A histidine on one of the target's helices lay at the centre of this site, between two isoleucines, with glutamates further along the helix and a strand edge nearby. The target was the bacterial integrase protein Int, possibly a single domain of it, and the binder was a nanobody. All structures and binding effects described here were inferred by computation rather than observed.

Target sequence: MQFLMIISHDDSFRPTESLIENIHAWIVGMEQKGIRVYGNPLQPASDAVTVRIRNGEENIATGPFSDSKEQMCGYELIECKDLDEAVRLASKHPMAEAATIEVRPVWAQLAK

Starting nanobody: EVQLVESGGGLVQAGGSLRLSCVASGIRVKGRNLAWYRQPPGNERDWVATIMPFGTYYADSVKGRFTVSRDNAKNTLYLQMNSLEPEDTATYYCWDMGRSIWGQGTLVTVSS

In silico complex, binder last:
């Protein structure tokens, strides 16, 4: 089963070299086990563009769509047995302590 | 196909300098998180340096001596290594965080 790790932090977040090294170690370890499919950090939420179409009318705005104090800063797509395993794997990711990780199950592939 | 190809390794005297290159194909280096690792003979790979769009980060053992950079026009990641020590002897790899792709490595030998 596939799970999306949605990684978010607030404006107080300041990465250290130790955090970066530990994130890389998690990524390398999960890749070696065949669990990590891919992932990336994202540019700041201020670089986002929000797109809506309502009643045929375009609504395009600079910035993220959410007012949340925590904004998405990265993601990891993982493949493992079940949600309990996905949560355990996410709990070992350094951003679980330094920030916030949401684990969201992906529907079984519908386009395949 | 995504490939990373390291070059610029060689034999150098202690206190010397060397610049490594990592040429990417199938991805653009612009805006990506890329890193250098090294594997000393008979040892595990150790993190050296990471470049992100918003900063650079270094292992304590190389901080102040090594500088990571990128040239987007040449699609190339660099590692400038100054004040080299015998302990810097290793095979140096570039790594793409997003896809967890490694280069083949380039050997650096620092003689006393």
């Amino acid at each position: 089963m596939q799970f999306l790790m949605i990684i978010s932090h607030d404006d107080s977040f300041r990465p250290t070299e130790s955090l970066i090294e530990n994130i890389h170690a998690w990524i390398v370890g999960m890749e070696q086990k065949g669990i990590r499919v891919y992932g990336n950090p994202l540019q700041p939420a201020s670089d986002a563009v929000t797109v809506r179409i309502r009643n045929g009318e375009e609504n395009i705005a600079t910035g993220p769509f959410s007012d949340s104090k925590e904004q998405m800063c990265g993601y990891e797509l993982i493949e493992c047995k079940d949600l309990d395993e996905a949560v355990r794997l996410a709990s070992k990711h350094p951003m679980a302590e330094a920030a916030t990780i949401e684990v969201r199950p992906v529907w079984a592939q519908l386009a395949k | 196909e995504v490939q990373l190809v390291e070059s610029g390794g060689g034999l150098v005297q202690a206190g010397g300098s060397l610049r490594l290159s990592c040429v990417a194909s199938g991805i653009r280096v612009k805006g990506r998180n890329l890193a250098w690792y090294r594997q000393p003979p008979g040892n595990e790979r150790d993190w050296v340096a990471t470049i992100m769009p918003f900063g650079t980060y270094y292992a304590d053992s190389v901080k102040g001596r090594f500088t990571v950079s990128r040239d987007n026009a040449k699609n190339t990641l660099y590692l400038q290594m100054n004040s080299l020590e015998p302990e810097d002897t290793a095979t140096y790899y570039c790594w793409d965080m997003g896809r967890s792709i490694w280069g083949q490595g380039t050997l650096v030998t620092v003689s006393s």

Residues are numbered sequentially along each chain, without an antibody numbering scheme. In the starting model, the nanobody's CDR2 and nearby framework residues W47 and K63 met the target's helix around E17 and I20, with binder T50 hydrogen bonded to the central H24. CDR3 covered target I27, V28 and E31 and formed backbone hydrogen bonds with R36 and G39, while N33 of CDR1 touched target P41. This design was the first lead.

## Candidate 1: positions 57 and 58

Y to N at position 57 with Y to H at position 58, both in CDR2, was predicted to be strongly deleterious. Binder Y57 had rested against target E17 and I20, and the backbone of Y58 had hydrogen bonded to E17. The mutant could not be placed reliably on the target. A small polar asparagine may cover I20 poorly, though the two mutations could not be separated.

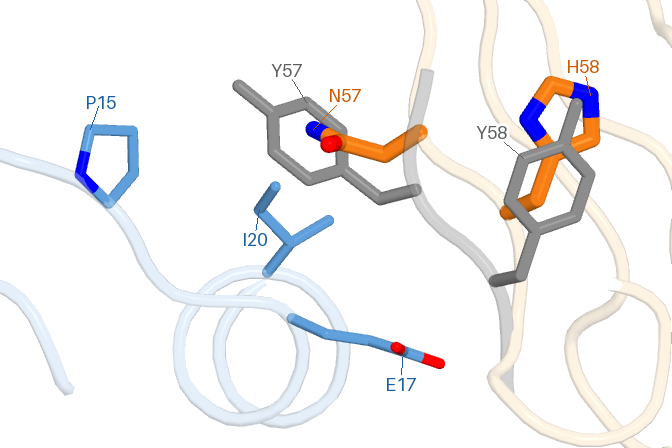
Y to N at 57 and Y to H at 58 near target P15, E17 and I20, with old side chains gray, new ones orange and target residues blue. In every panel, a dashed line is a polar contact in that particular model; a bond that most other predictions lack is treated as absent in the text.

## Candidate 2: positions 32 and 57

R to N at position 32 in CDR1 and Y to W at position 57 had a positive predicted effect. Binder R32 had only grazed target N40, and N32 made no lasting contact. W57 kept the tyrosine's contacts with target E17 and I20 and also reached P15, a proline whose ring suits an aromatic face.

Elsewhere, binder N33 gained a hydrogen bond to target N40, M52 shifted from target I20 to P41, and T50 lost its packing against H24 while keeping the hydrogen bond. The larger ring was a plausible source of the gain, although it was not tested alone. Both mutations were carried forward in the current lead.

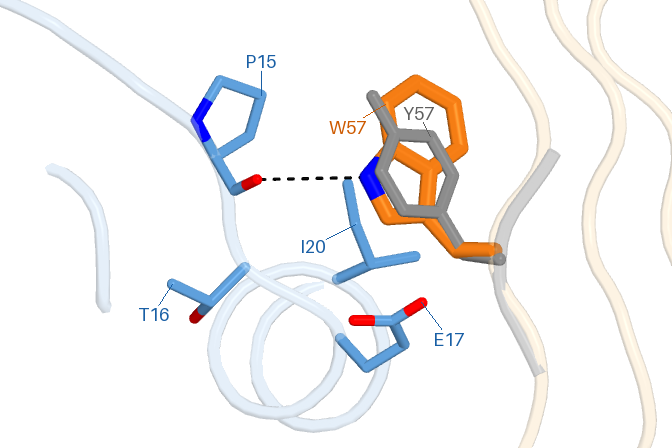
Y to W at 57 beside target P15, T16, E17 and I20.

## Candidate 3: positions 35 and 58

A to S at position 35 in CDR1, paired with Y to R at position 58, was predicted to be deleterious. Before and after, position 35 only brushed target H24 and position 58 only brushed E17, so the arginine found no salt bridge. Binder T50 lost contact with target I20, but the contacts otherwise explained little. Neither mutation was kept.

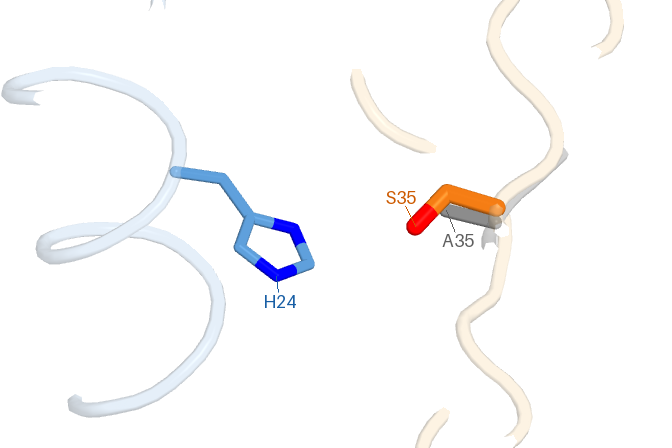
A to S at 35 near target H24.

## Candidate 4: positions 33 and 100

For N to Y at position 33 with S to K at position 100 in CDR3, the predicted effect was strongly negative. Binder N33 had engaged target N40 and P41, and S100 had sat against E31. Although lysine could in principle pair with that glutamate, no dependable complex emerged. Either of the larger side chains might have crowded the interface.

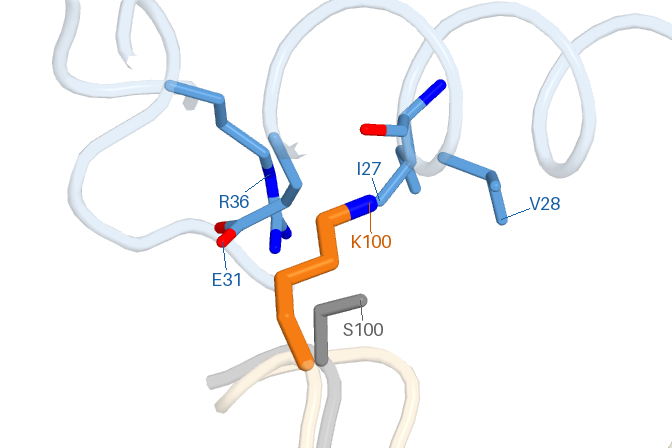
S to K at 100, laid onto the earlier design's pose, with target I27, V28, E31 and R36.

## Candidate 5: position 57

W to V at position 57 was predicted to be strongly deleterious. Valine still touched target E17 and I20 but fell short of P15. Binder T50 traded packing against target I20 for H24, M97 also touched H24, and binder D60 came close to the like-charged target E17. This single mutation suggested that a small hydrophobic group could not replace a broad ring here. The current lead kept W57.

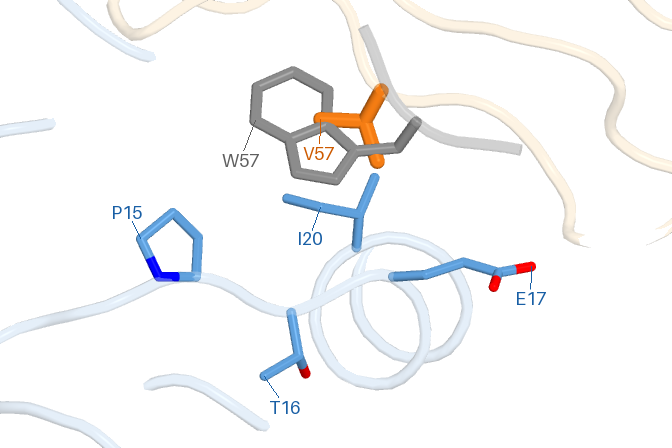
W to V at 57 beside target P15, T16, E17 and I20.

## Candidate 6: position 33

The predicted effect of N to R at position 33 was strongly negative. Asparagine had hydrogen bonded to target N40 and lain against P41, whereas the arginine variant had no trustworthy binding position. A long, charged side chain probably fitted badly against the nonpolar proline ring, and it was dropped.

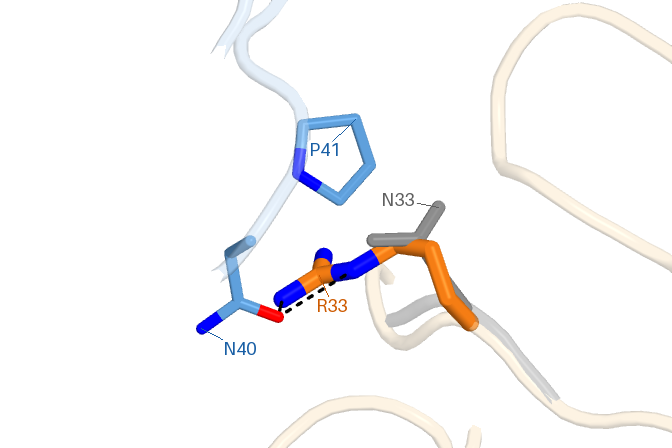
N to R at 33 near target N40 and P41.

## Candidate 7: positions 50 and 98

T to V at position 50 in CDR2 and G to M at position 98 in CDR3 were together predicted to be strongly deleterious. Binder T50 had touched target I20 and hydrogen bonded to H24, while the G98 backbone had bonded to target R36 and the backbone of G39. The model no longer settled on a complex. Valine lacks threonine's hydroxyl, and methionine adds bulk where two backbones met, so either could have been responsible.

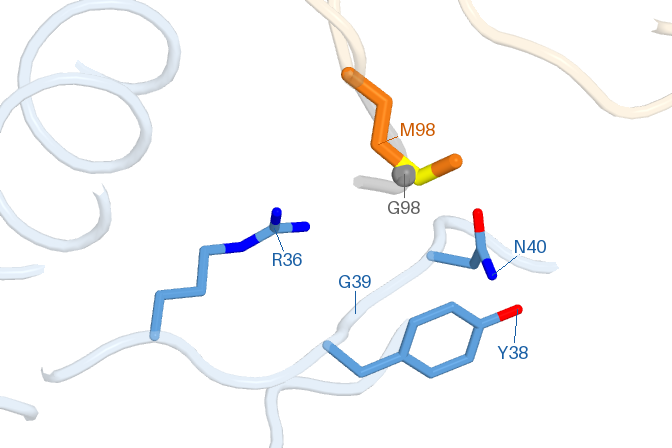
G to M at 98 with target R36, Y38, G39 and N40.

## Candidate 8: position 98

G to D at position 98, made alone, had a strongly negative predicted effect. Glycine's backbone bonds to target R36 and G39 gave way to an uncertain placement of the whole nanobody, despite the nearby positive charge of R36. The close approach to the strand probably depended on glycine's small size or its backbone freedom. G98 stayed.

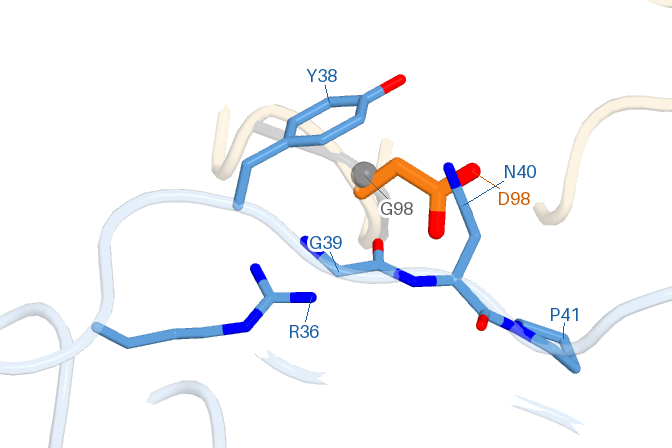
G to D at 98, laid onto the earlier design's pose, with target R36, Y38, G39, N40 and P41.

## Candidate 9: position 99

R to Q at position 99 in CDR3 was predicted to be neutral. Both side chains lay against target Y38, suggesting that this contact needed the side chain's carbon stem more than its charge. The current lead retained R99.

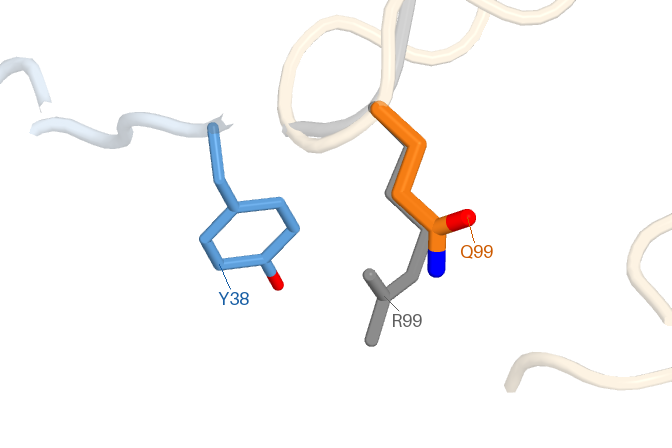
R to Q at 99 beside target Y38.

## Candidate 10: positions 50 and 98

Combining T to V at position 50 with G to L at position 98 gave a strongly negative predicted effect. No reliable arrangement replaced the contacts of binder T50 with target I20 and H24, or of G98 with R36 and G39. Since a mutation at 98 alone had already been enough to upset the model, the cost of V50 remained unknown.

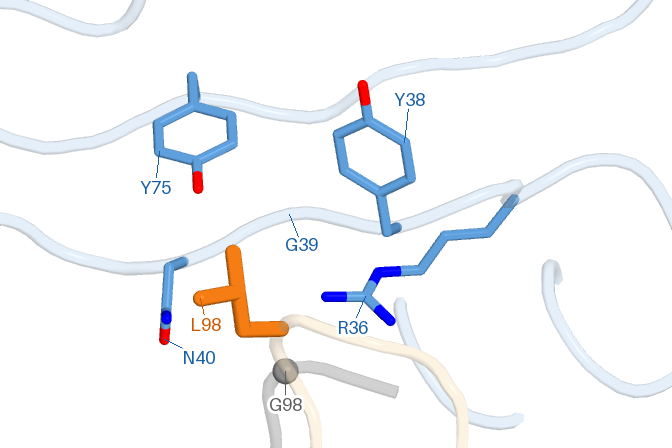
G to L at 98 with target R36, Y38, G39, N40 and Y75.

## Candidate 11: positions 57 and 98

W to H at position 57 with G to S at position 98 was predicted to be deleterious. Binder H57 touched target E17 and I20 but missed P15. S98 preserved the backbone bond to target G39 and lost the one to R36. Binder W47 also left target E17, and T50 swapped its packing from I20 to H24. Serine, the smallest replacement tried at 98, still allowed a defined complex, but both mutated sites gave up contacts and neither change was kept.

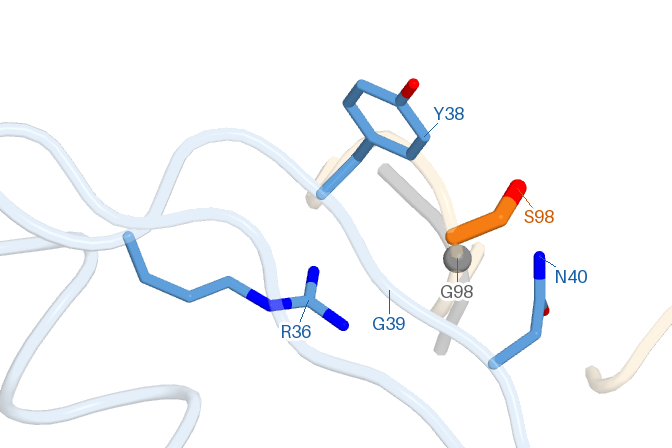
G to S at 98 with target R36, Y38, G39 and N40.

## Candidate 12: positions 56 and 57

The predicted effect of T to K at position 56 in CDR2, together with W to H at position 57, was strongly negative. Like the threonine, K56 merely skimmed target E17, and H57 again missed P15. Binder W47, T50 and M52 lost packing against target E17, I20 and P41 respectively, while T50 and M97 gained it against H24. The smaller, more polar ring may have loosened this end of the interface, though the lysine could also have contributed.

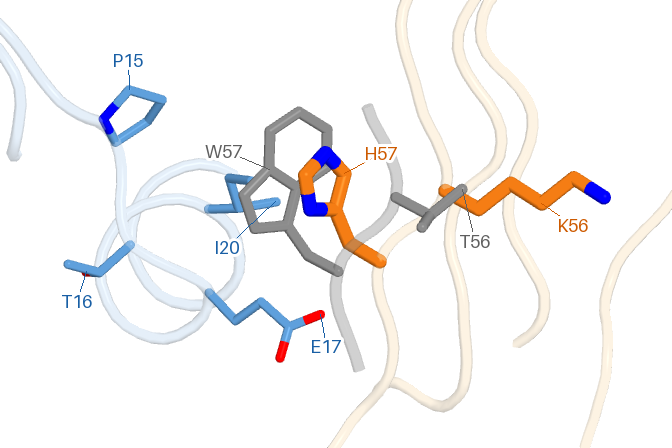
W to H at 57 and T to K at 56 near target P15, T16, E17 and I20.

## Candidate 13: position 97

M to D at position 97 in CDR3 was predicted to be deleterious. Methionine had lain against target I27 and P41. Aspartate kept the backbone bond to target R36 and added a salt bridge with it, but gave up both nonpolar contacts. Binder N33 also lost its bond to target N40, and M52 its contact with P41. The charge pair apparently did not repay the lost packing, and M97 stayed.

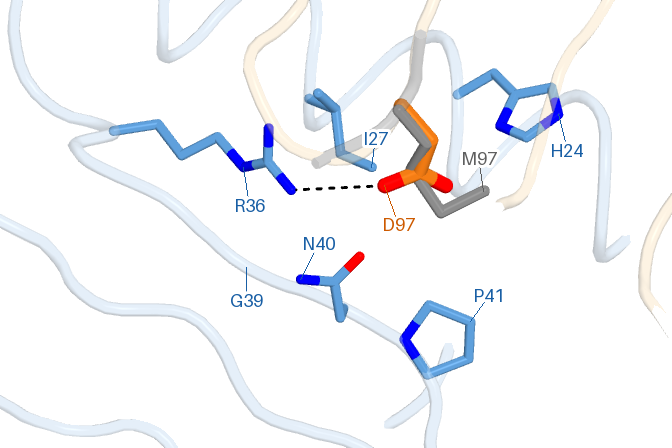
M to D at 97 among target H24, I27, R36, G39, N40 and P41.

## Candidate 14: positions 33 and 58

N to D at position 33 with Y to H at position 58 had a negative predicted effect. Binder D33 still touched target P41 but no longer hydrogen bonded to N40. Position 58 remained on the fringe of target E17, and T50 gained packing against H24. A charge beside the proline may have been costly, although H58 could not be ruled out. The current lead was unchanged.

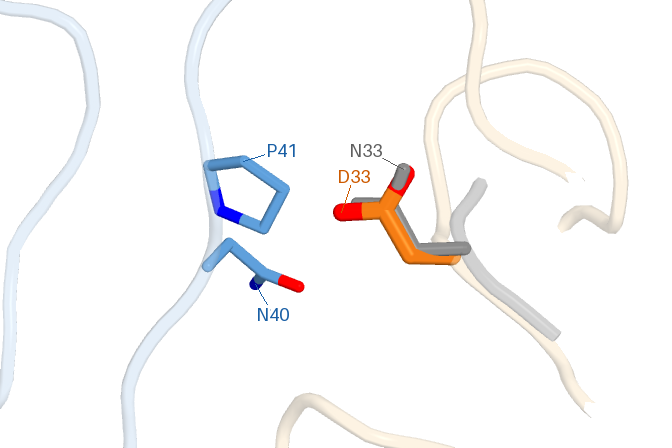
N to D at 33 near target N40 and P41.

## Candidate 15: position 33

N to V at position 33 was predicted to be beneficial. Valine kept the contact with target P41 while giving up the hydrogen bond to N40, and binder M52 lost its own contact with P41. That bond was therefore dispensable, and the contacts alone did not explain the gain. A compact nonpolar group probably suits the proline, which would also fit the poorer results with tyrosine, arginine and aspartate. V33 joined N32 and W57 in the current lead.

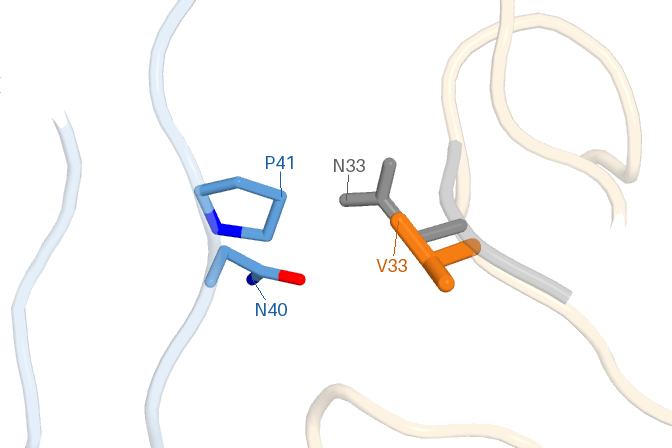
N to V at 33 near target N40 and P41.

## Candidate 16: position 100

For S to P at position 100, the predicted effect was negative. Proline touched target E31 as serine had, but neighbouring binder R99 lost its contact with target Y38. The rigid ring may have reshaped CDR3, and the mutation was not retained.

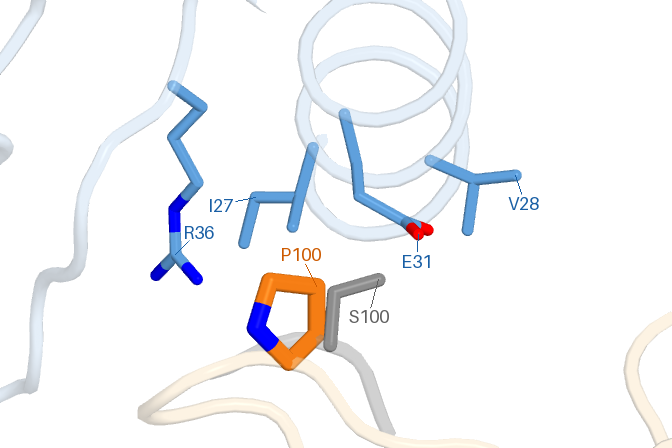
S to P at 100 with target I27, V28, E31 and R36.

## Candidate 17: positions 50 and 99

T to W at position 50 and R to P at position 99 were jointly predicted to be strongly deleterious. Binder T50 had met target I20 and H24, and R99 had met Y38, but the mutant's placement was too uncertain to assign contacts. Tryptophan could have overfilled the space by the helix, or proline could have distorted the backbone next to G98.

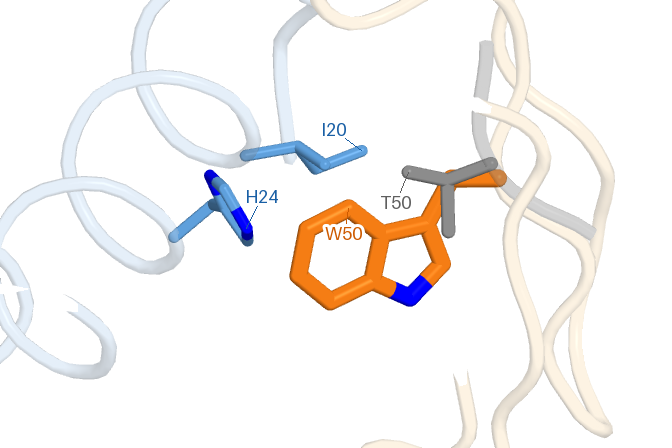
T to W at 50 near target I20 and H24.

## Candidate 18: position 100

S to W at position 100 carried a strongly negative predicted effect. Serine had fitted against target E31, whereas tryptophan left no credible model of the complex. Together with the lysine and proline candidates, this suggested that the position preferred something small that left the backbone flexible. S100 stayed.

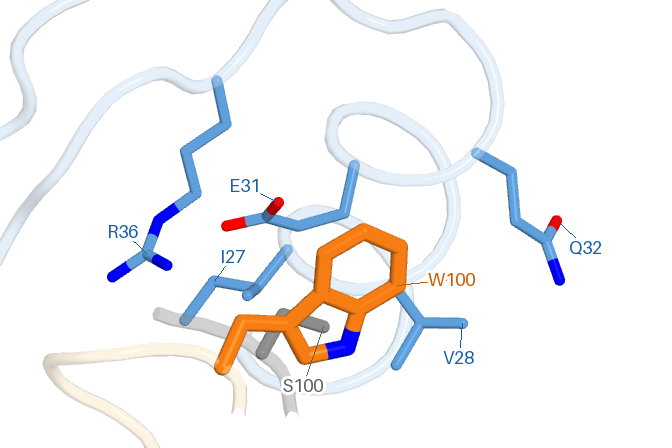
S to W at 100 with target I27, V28, E31, Q32 and R36.

## Candidate 19: positions 57 and 97

W to F at position 57 with M to Y at position 97 was predicted to be beneficial. In the current lead, W57 touched target E17 and I20 but no longer P15, and F57 reached all of them. Binder Y97 kept methionine's contacts with target I27 and P41 and the backbone bond to R36. It also lay against H24, G39 and N40 and hydrogen bonded to E76.

Tyrosine seemed to fill the space between helix and strand, with its hydroxyl able to meet the glutamate. Neither mutation was tested alone, so the credit belonged to the pair, and both were kept.

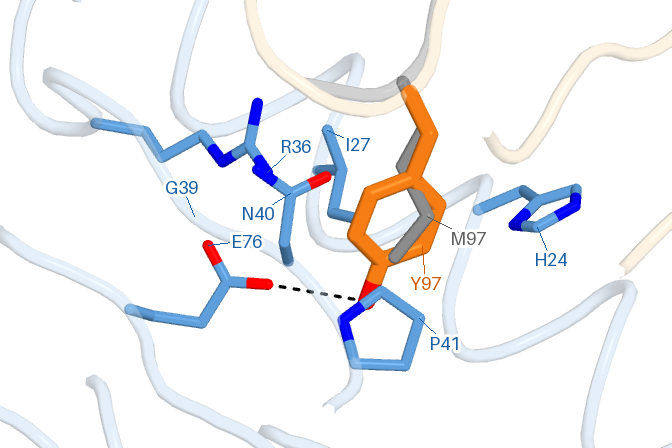
M to Y at 97 among target H24, I27, R36, G39, N40, P41 and E76.

## The resulting design

Candidate 19 was the best overall, with a confidently modelled interface and predicted binding far better than the start. It carried R to N at position 32, N to V at position 33, Y to F at position 57 and M to Y at position 97.

Final nanobody: EVQLVESGGGLVQAGGSLRLSCVASGIRVKGNVLAWYRQPPGNERDWVATIMPFGTFYADSVKGRFTVSRDNAKNTLYLQMNSLEPEDTATYYCWDYGRSIWGQGTLVTVSS

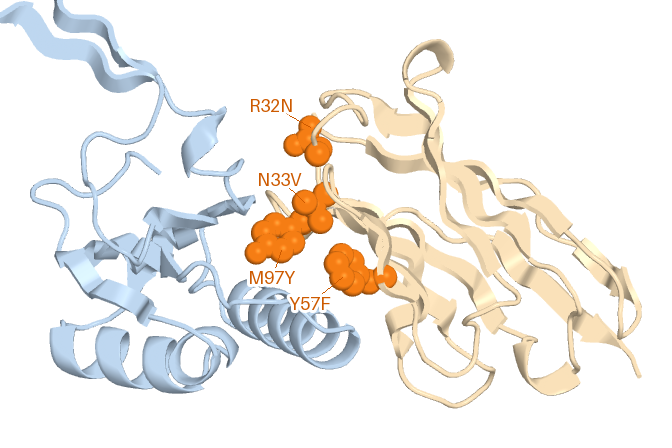
The whole final complex, with the target pale blue, the binder pale orange and side chains that differ from the start as orange spheres.

## What this target wants

The predictions favored a large, mostly nonpolar aromatic ring at binder position 57, over target P15, E17 and I20, and a compact nonpolar residue at 33, against P41. At 97, tyrosine paired with F57 did best, spanning target H24, I27 and P41 and bonding to E76. Glycine was preferred at 98 for backbone bonding to target R36 and G39, and serine at 100 beside E31. Position 99 accepted arginine or glutamine against target Y38.

Binder T50, bonded to target H24, appeared worth keeping, though it was never mutated alone. Binder W47, M52, W95 and W102 covered the helix in the final model, and K63 formed a salt bridge with target E17, but none of these was varied.

The predictions disfavored small or polar replacements at 57, long or charged residues at 33, added side chains at 98, and bulk or proline at 100. No candidate that introduced a charge improved on its lead, even when a salt bridge formed. Close nonpolar packing that preserved the CDR3 backbone hydrogen bonds was the most favorable pattern in the models.